# Recognising a Helix and Strand Surface on a MarR Regulator

How does a small protein grip a surface where compact nonpolar groups lie among long, positively charged side chains? The target, a MarR family transcriptional regulator from Burkholderiales, presents valine, leucine, alanine, proline and methionine alongside arginines and lysines. A binder has to cover the first set while leaving the second with water or a polar partner.

Target sequence: MCICTQYTFLMTIPIAQVCNCFAARQAARFITQLYERHLSKAGITGSQYTILAVIQSRPGIAMAELAHELVMDRTSLVRALKPLLSNGYVTAAPGPNAGRKMALSLSSSGLEKFREAGPHWQAAQREWELMVGSERAKALREELIAVTRM

Starting minibinder, 77 residues: NERRRREFRRLFREAQYDFLEVIAAYGDDDDDDNDDSDRFFRRAFRAFERTMRRIGRQYLDDEDEYRRFYREMFNDQ

Predicted structure:
């Protein structure tokens, strides 16, 4: 195959259609905007809802474990926690490991906020599933989770 | 009064965030289980506690109120 043929082929296929990173970032922006429209009615972001949900399911979770679950580095997690700590939704206390471990829990107001947000999260779930189809939504979710756990 | 107690809680949350930020920046995740990390954590936590005792003396009425509010901030359910 000559160079001209390869160059012509590359020029007819947009980079957005072959770049894995670009495709993932586009999808993330799109679904994030969809969920934000619903969750803003509860006064929190989709990212904040996810943080509350993980802590609610695993009270006392260490920061390192939460960072791992969210695929975040520690400093990014602490920045994301700032408004949740300031609003009093999340409490942090020294855990049994004295090193870099702080145990995270929802306060009573944090649990109330999580429950208030639940119906809005469900509305976002339904809108997404209607848009892409329930079976396809499940398959997409499972594939995305699998690649972050490799 | 209730406004002073509200301000104590706000300042506690700010100091706690500062402490968390300091701890998060220390070393990398693989170094969490060593004597140097434990000593750093204890030093940083003691500094946080000194800050909170100073603030408590400024905003709360006595030692019993300080101890109650301090425990409350860690155990709010």
């Amino acid at each position: 195959m000559c160079i001209c043929t390869q160059y012509t082929f590359l020029m007819t296929i947009p980079i957005a259609q072959v770049c894995n990173c670009f495709a993932a970032r586009q999808a993330a922006r799109f679904i994030t905007q969809l969920y934000e429209r619903h969750l803003s009615k509860a006064g929190i972001t989709g990212s904040q809802y996810t943080i509350l949900a993980v802590i609610q399911s695993r009270p006392g979770i260490a920061m390192a474990e939460l960072a791992h679950e969210l695929v975040m580095d520690r400093t990014s997690l602490v920045r994301a926690l700032k408004p949740l700590l300031s609003n009093g939704y999340v409490t942090a206390a020294p855990g049994p490991n004295a090193g870099r471990k702080m145990a995270l829990s929802l306060s009573s107001s944090g649990l109330e906020k999580f429950r208030e947000a639940g119906p809005h999260w469900q509305a976002a779930q339904r809108e997404w599933e209607l848009m892409v189809g329930s079976e396809r939504a499940k398959a997409l979710r499972e594939e995305l989770i699998a690649v972050t756990r490799m | 009064n209730e406004r002073r107690r509200r301000e104590f809680r706000r300042l506690f949350r700010e100091a706690q965030y500062d402490f968390l930020e300091v701890i998060a920046a220390y070393g990398d995740d693989d170094d969490d289980d060593n004597d140097d990390s434990d000593r750093f954590f204890r030093r940083a936590f003691r500094a946080f506690e000194r800050t909170m005792r100073r603030i408590g003396r400024q905003y709360l009425d006595d030692e019993d109120e300080y101890r109650r509010f301090y425990r409350e901030m860690f155990n709010d359910q």

Every structure and effect on binding here is a computed estimate, presumably sensible but never measured. Each mutant is made from, and compared with, the best design so far, called the baseline.

## Glu38 and Ala41

With glutamate in place of Asp38 and alanine in place of Phe41, the binder scores far below the baseline. Asp38 has no steady contact, but Phe41, on the second helix, lies against target Gly99, Arg100 and Met102. Losing that ring is the likelier cause, although the mutant cannot be placed reliably.

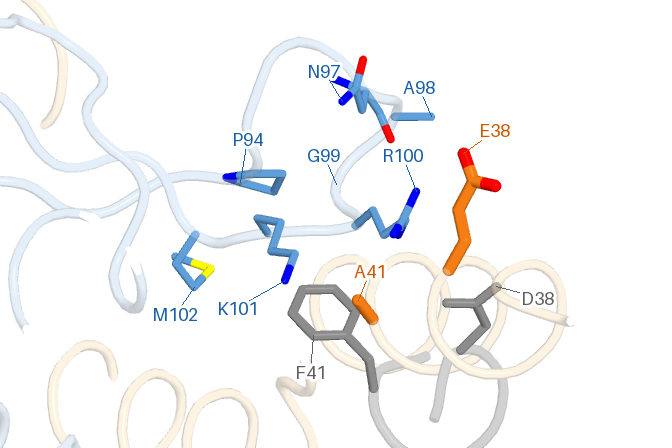
Ala41 and Glu38 with target Gly99, Arg100 and Met102; old side chains are gray, new ones orange and target residues blue. These views use one predicted model apiece and draw its polar contacts as dashes; the text follows the consensus of the predictions, so the two can differ.

## Gln19 and Leu26

Glutamine in place of Phe19, with leucine in place of Tyr26, is expected to hurt badly. On the binder's first helix, Phe19 touches target Met102, and the Tyr26 backbone hydrogen-bonds to target Arg74. The new geometry is uncertain, but a polar amide is plausibly a poor partner for methionine.

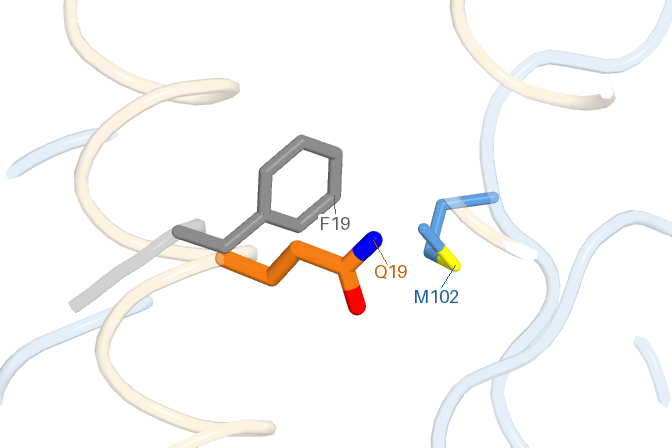
Glutamine in place of Phe19, with target Met102.

## Lys17 and Tyr41

Lysine in place of Tyr17 and tyrosine in place of Phe41 give much lower predicted affinity. Tyr17, on the first helix, rests on target Val78 and Lys82. No dependable arrangement emerges; lysine may repel Lys82, and the added hydroxyl may fit poorly against the target loop around Arg100.

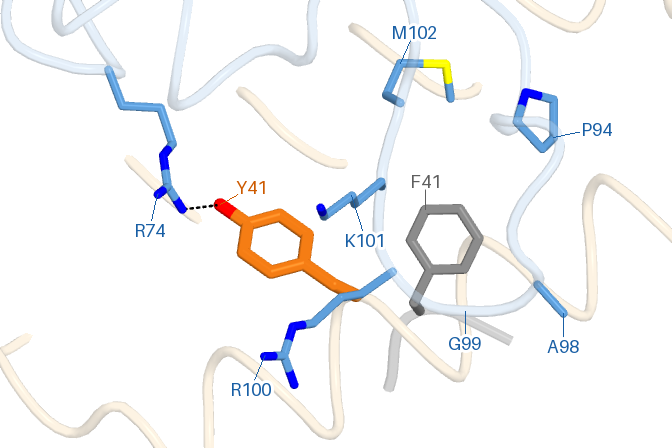
Tyrosine in place of Phe41, with target Gly99, Arg100 and Met102.

## Trp17 and Glu23

For tryptophan in place of Tyr17 and glutamate in place of Ile23, the predicted effect is strongly negative. Ile23 has no lasting target contact, and the mutant's placement is unresolved. The larger ring may not fit where tyrosine meets target Val78 and Lys82.

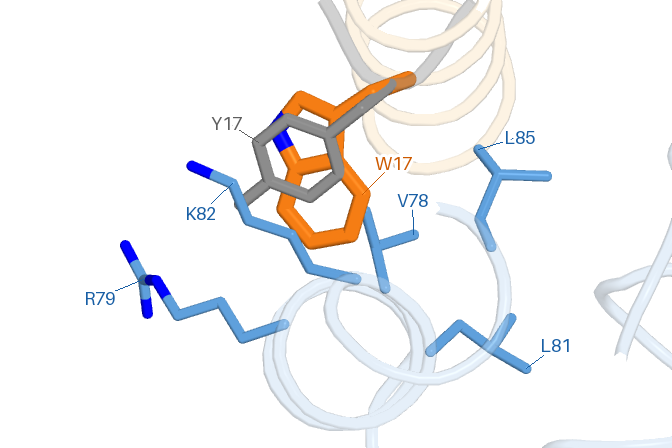
Tryptophan in place of Tyr17, with target Val78, Lys82 and Leu85.

## Trp13 and Met74

Tryptophan in place of Arg13, paired with methionine in place of Phe74, scores below the baseline. Arg13 leans on target Ser86, while Phe74, on the third helix, covers target Ala92, Ala93 and Pro94. A flat ring may suit that strand better than a flexible chain, but the new contacts are too uncertain to say.

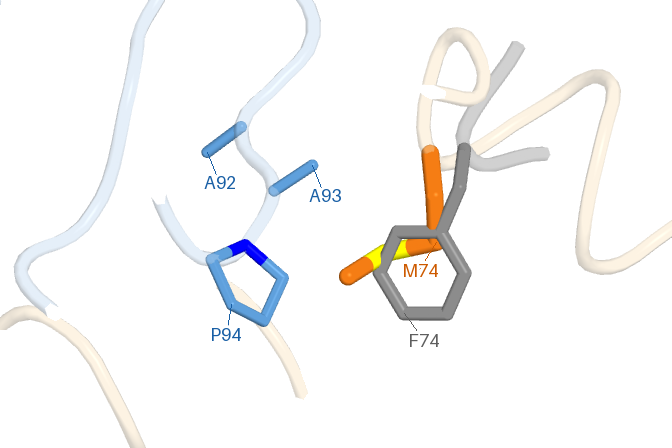
Methionine in place of Phe74, with target Ala92, Ala93 and Pro94.

## Gln25 and Tyr74

The mutant with glutamine in place of Ala25 and tyrosine in place of Phe74 is expected to be a weaker binder. Ala25 only grazes target Thr75. Without a trustworthy new pose, extra bulk there and a hydroxyl beside the target's nonpolar strand are both possible causes.

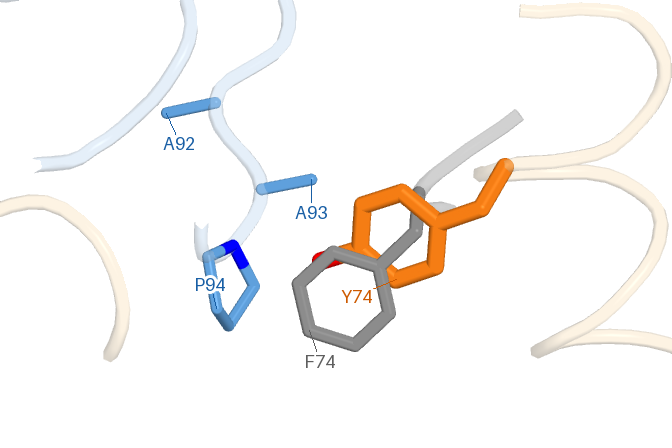
Tyrosine in place of Phe74, laid onto the baseline pose beside target Ala92, Ala93 and Pro94.

## Met17 and Glu29

Predicted affinity is far lower with methionine in place of Tyr17 and glutamate in place of Asp29. One swap removes the ring from target Val78 and Lys82; the other lengthens a loop residue that forms a salt bridge with target Arg74. Charge is conserved, suggesting a problem of shape, though the complex is poorly defined.

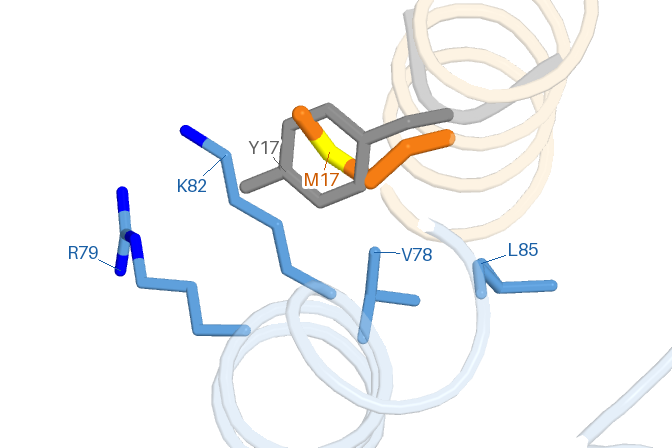
Methionine in place of Tyr17, with target Val78 and Lys82.

## Leu16 and Ala37

With leucine in place of Gln16 and alanine in place of Ser37, the binder scores far above the baseline. Gln16, on the first helix, touches target Ala92 and hydrogen-bonds to its backbone. Leucine gives up the bond but keeps the contact, and is probably cheaper to bury because it sheds water easily.

Binder position 37 has no steady contact before or after, though alanine may stabilise the second helix, so the credit cannot be divided. Both swaps enter the new baseline, in which Tyr17 also reaches target Leu85.

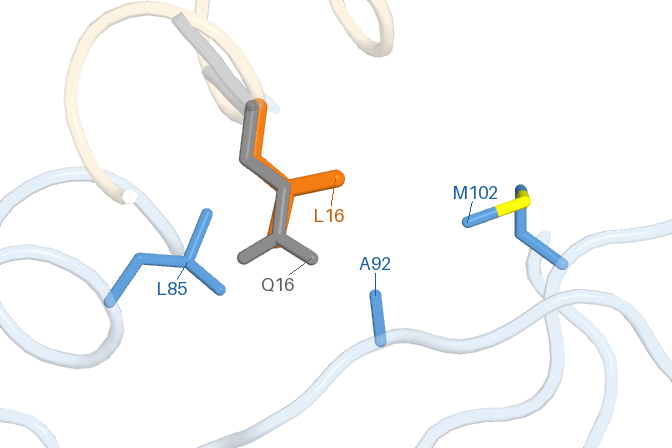
Leucine in place of Gln16, with target Leu85, Ala92 and Met102.

## Arg17 and Ile21

Arginine in place of Tyr17 and isoleucine in place of Glu21 are expected to hurt greatly. Tyr17 spans target Val78, Lys82 and Leu85, whereas Glu21 merely brushes Val78. The mutant finds no convincing placement, perhaps because it brings a positive charge to a patch of hydrocarbon and lysine.

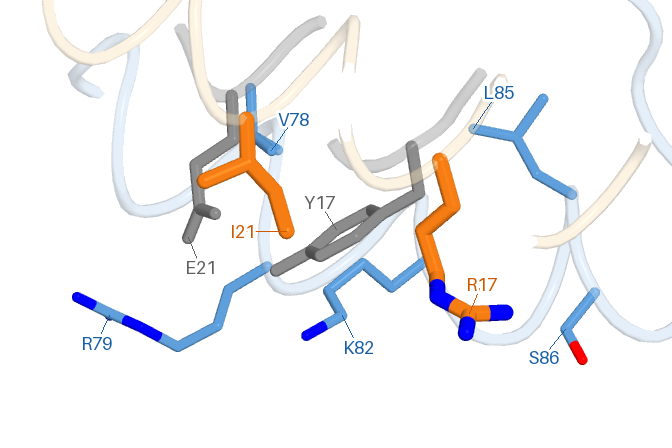
Arg17 and Ile21 with target Val78, Lys82 and Leu85.

## Leu17 and Glu28

Leucine in place of Tyr17, with glutamate in place of Asp28, has a large negative predicted effect. Leucine keeps target Lys82 but loses Val78 and Leu85, and binder Ala24 also parts from Val78. Either acid at position 28 only skims target Arg74. Nonpolar character without the ring's reach therefore seems insufficient.

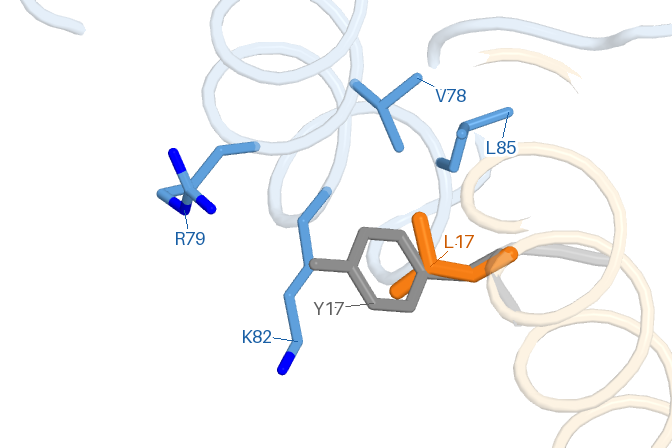
Leucine in place of Tyr17, with target Val78, Lys82 and Leu85.

## Ile19 and Phe20

Isoleucine in place of Phe19 and phenylalanine in place of Leu20 are expected to make a much weaker binder. Both original residues meet target Met102, and Leu20 also meets target Val78. The new contacts cannot be established, but exchanging ring and branched shapes may spoil a close fit.

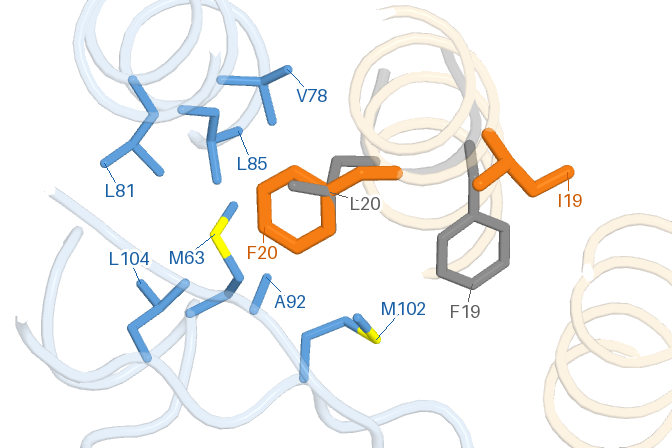
Ile19 and Phe20 with target Val78, Ala92 and Met102.

## Glu17 and His73

The mutant carrying glutamate in place of Tyr17 and histidine in place of Met73 scores far below the baseline. Met73 hardly reaches target Thr91, so suspicion falls on the lost ring. Although the pose is unreliable, burying a carboxylate against target Val78 and Leu85 would presumably be costly.

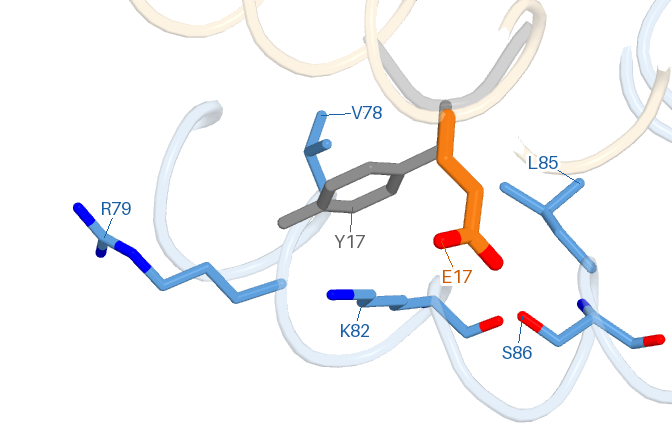
Glutamate in place of Tyr17, overlaid on the baseline pose with target Val78, Lys82 and Leu85.

## Gln17 and Pro63

With glutamine in place of Tyr17 and proline in place of Glu63, predicted affinity is much lower. No clear binding mode remains. Glutamine probably cannot replace the ring's nonpolar surface, and although Glu63 makes no steady target contact, proline could distort the binder's third helix.

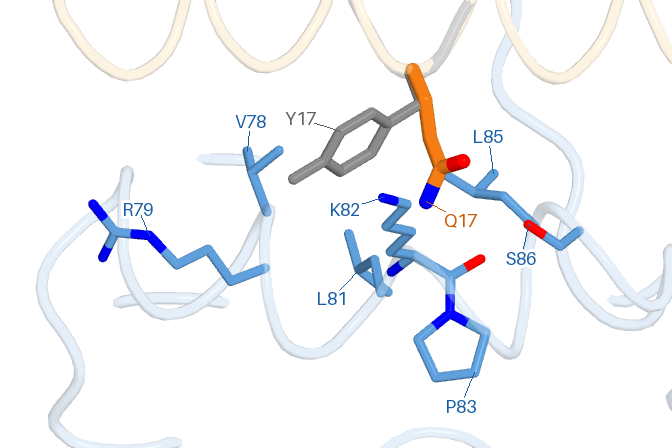
Glutamine in place of Tyr17, set onto the baseline pose with target Val78, Lys82 and Leu85.

## Glu17 and Gln30

The predicted effect of glutamate in place of Tyr17 and glutamine in place of Asp30 is strongly negative. Asp30, in a binder loop, has no persistent target partner, and the mutant's position is again uncertain. Similar outcomes with different companion swaps suggest that any attraction between Glu17 and target Lys82 cannot repay the lost packing.

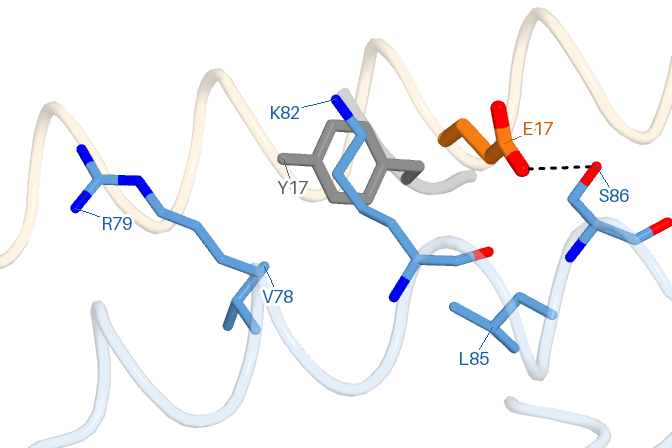
Glutamate in place of Tyr17, with target Val78, Lys82 and Leu85.

## Tyr74 and Gly76

Tyrosine in place of Phe74, together with glycine in place of Asp76, is expected to hurt. Tyrosine retains target Ala93 and Pro94 but loses Ala92, and binder Ala24 loses target Val78. Asp76 touches target Ser107 and hydrogen-bonds to Ser108; glycine bonds to Ser108 backbone to backbone. Both Tyr74 mutants score below their baselines, hinting that the hydroxyl is unwelcome.

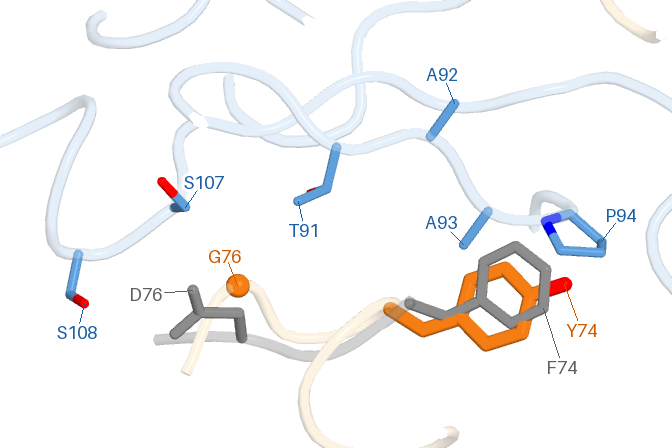
Tyr74 and Gly76 with target Ala92, Pro94, Ser107 and Ser108.

## Met21 and Gly76

Methionine in place of Glu21, together with glycine in place of Asp76, is expected to help. Where glutamate only brushes target Val78, methionine settles against both Thr75 and Val78, although binder Ala24 loses its Val78 contact. Glycine again makes the backbone bond to target Ser108. Wider nonpolar coverage is a plausible explanation, but neither swap is tested alone. Both are kept.

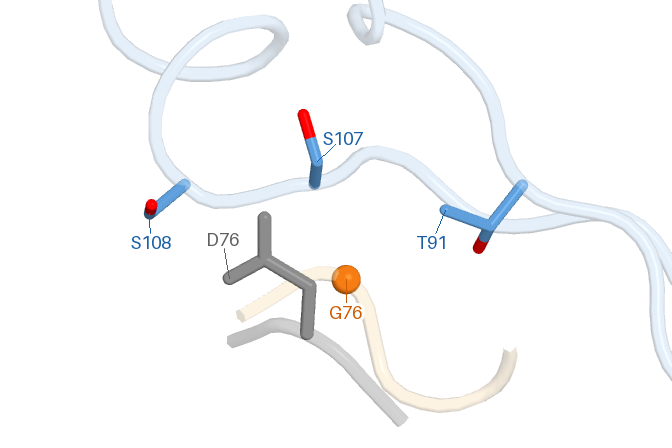
Glycine in place of Asp76, with target Thr91, Ser107 and Ser108.

## What the site asks of a binder

The best design combines Leu16, Met21, Ala37 and Gly76, and its predicted affinity is far higher than that of the start, with a confidently modelled interface.

Final sequence: NERRRREFRRLFREALYDFLMVIAAYGDDDDDDNDDADRFFRRAFRAFERTMRRIGRQYLDDEDEYRRFYREMFNGQ

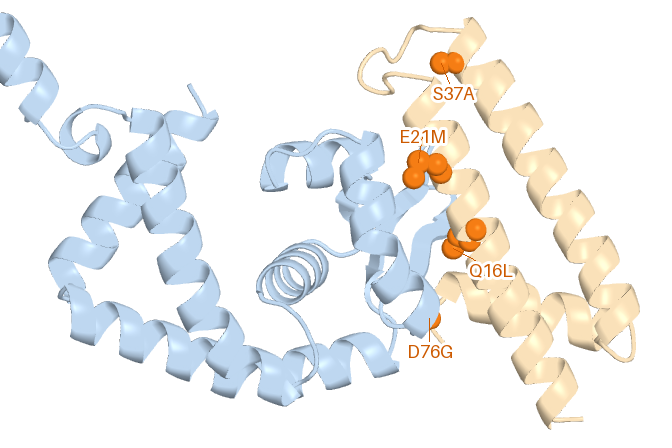
The final complex, with the target pale blue, the binder pale orange and side chains that differ from the start as orange spheres.

The predictions favor a largely nonpolar face on the binder's first helix: Leu16 against target Ala92, Phe19 and Leu20 against target Met102, and Met21 over target Thr75 and Val78. Within that face they favor tyrosine at position 17, spanning target Val78, Lys82 and Leu85. Every replacement tried there scores far lower, though always alongside a second swap.

On the other helices, they favor plain phenyl rings, with Phe41 along the target's Gly99 to Met102 stretch and Phe74 over its Ala92 to Pro94 strand. Around this core, the final model pairs binder Asp29, Asp30, Asp32 and Asp38 with the target's basic Arg74, Arg100 and Lys101, and joins the Gly76 backbone to that of target Ser108.

The predictions argue against putting charge at position 17, removing the interface rings, adding hydroxyls at 41 or 74, or reshuffling the shapes at 19 and 20. They favor keeping the aromatic core and extending it with aliphatic side chains where polar ones face nonpolar target surface.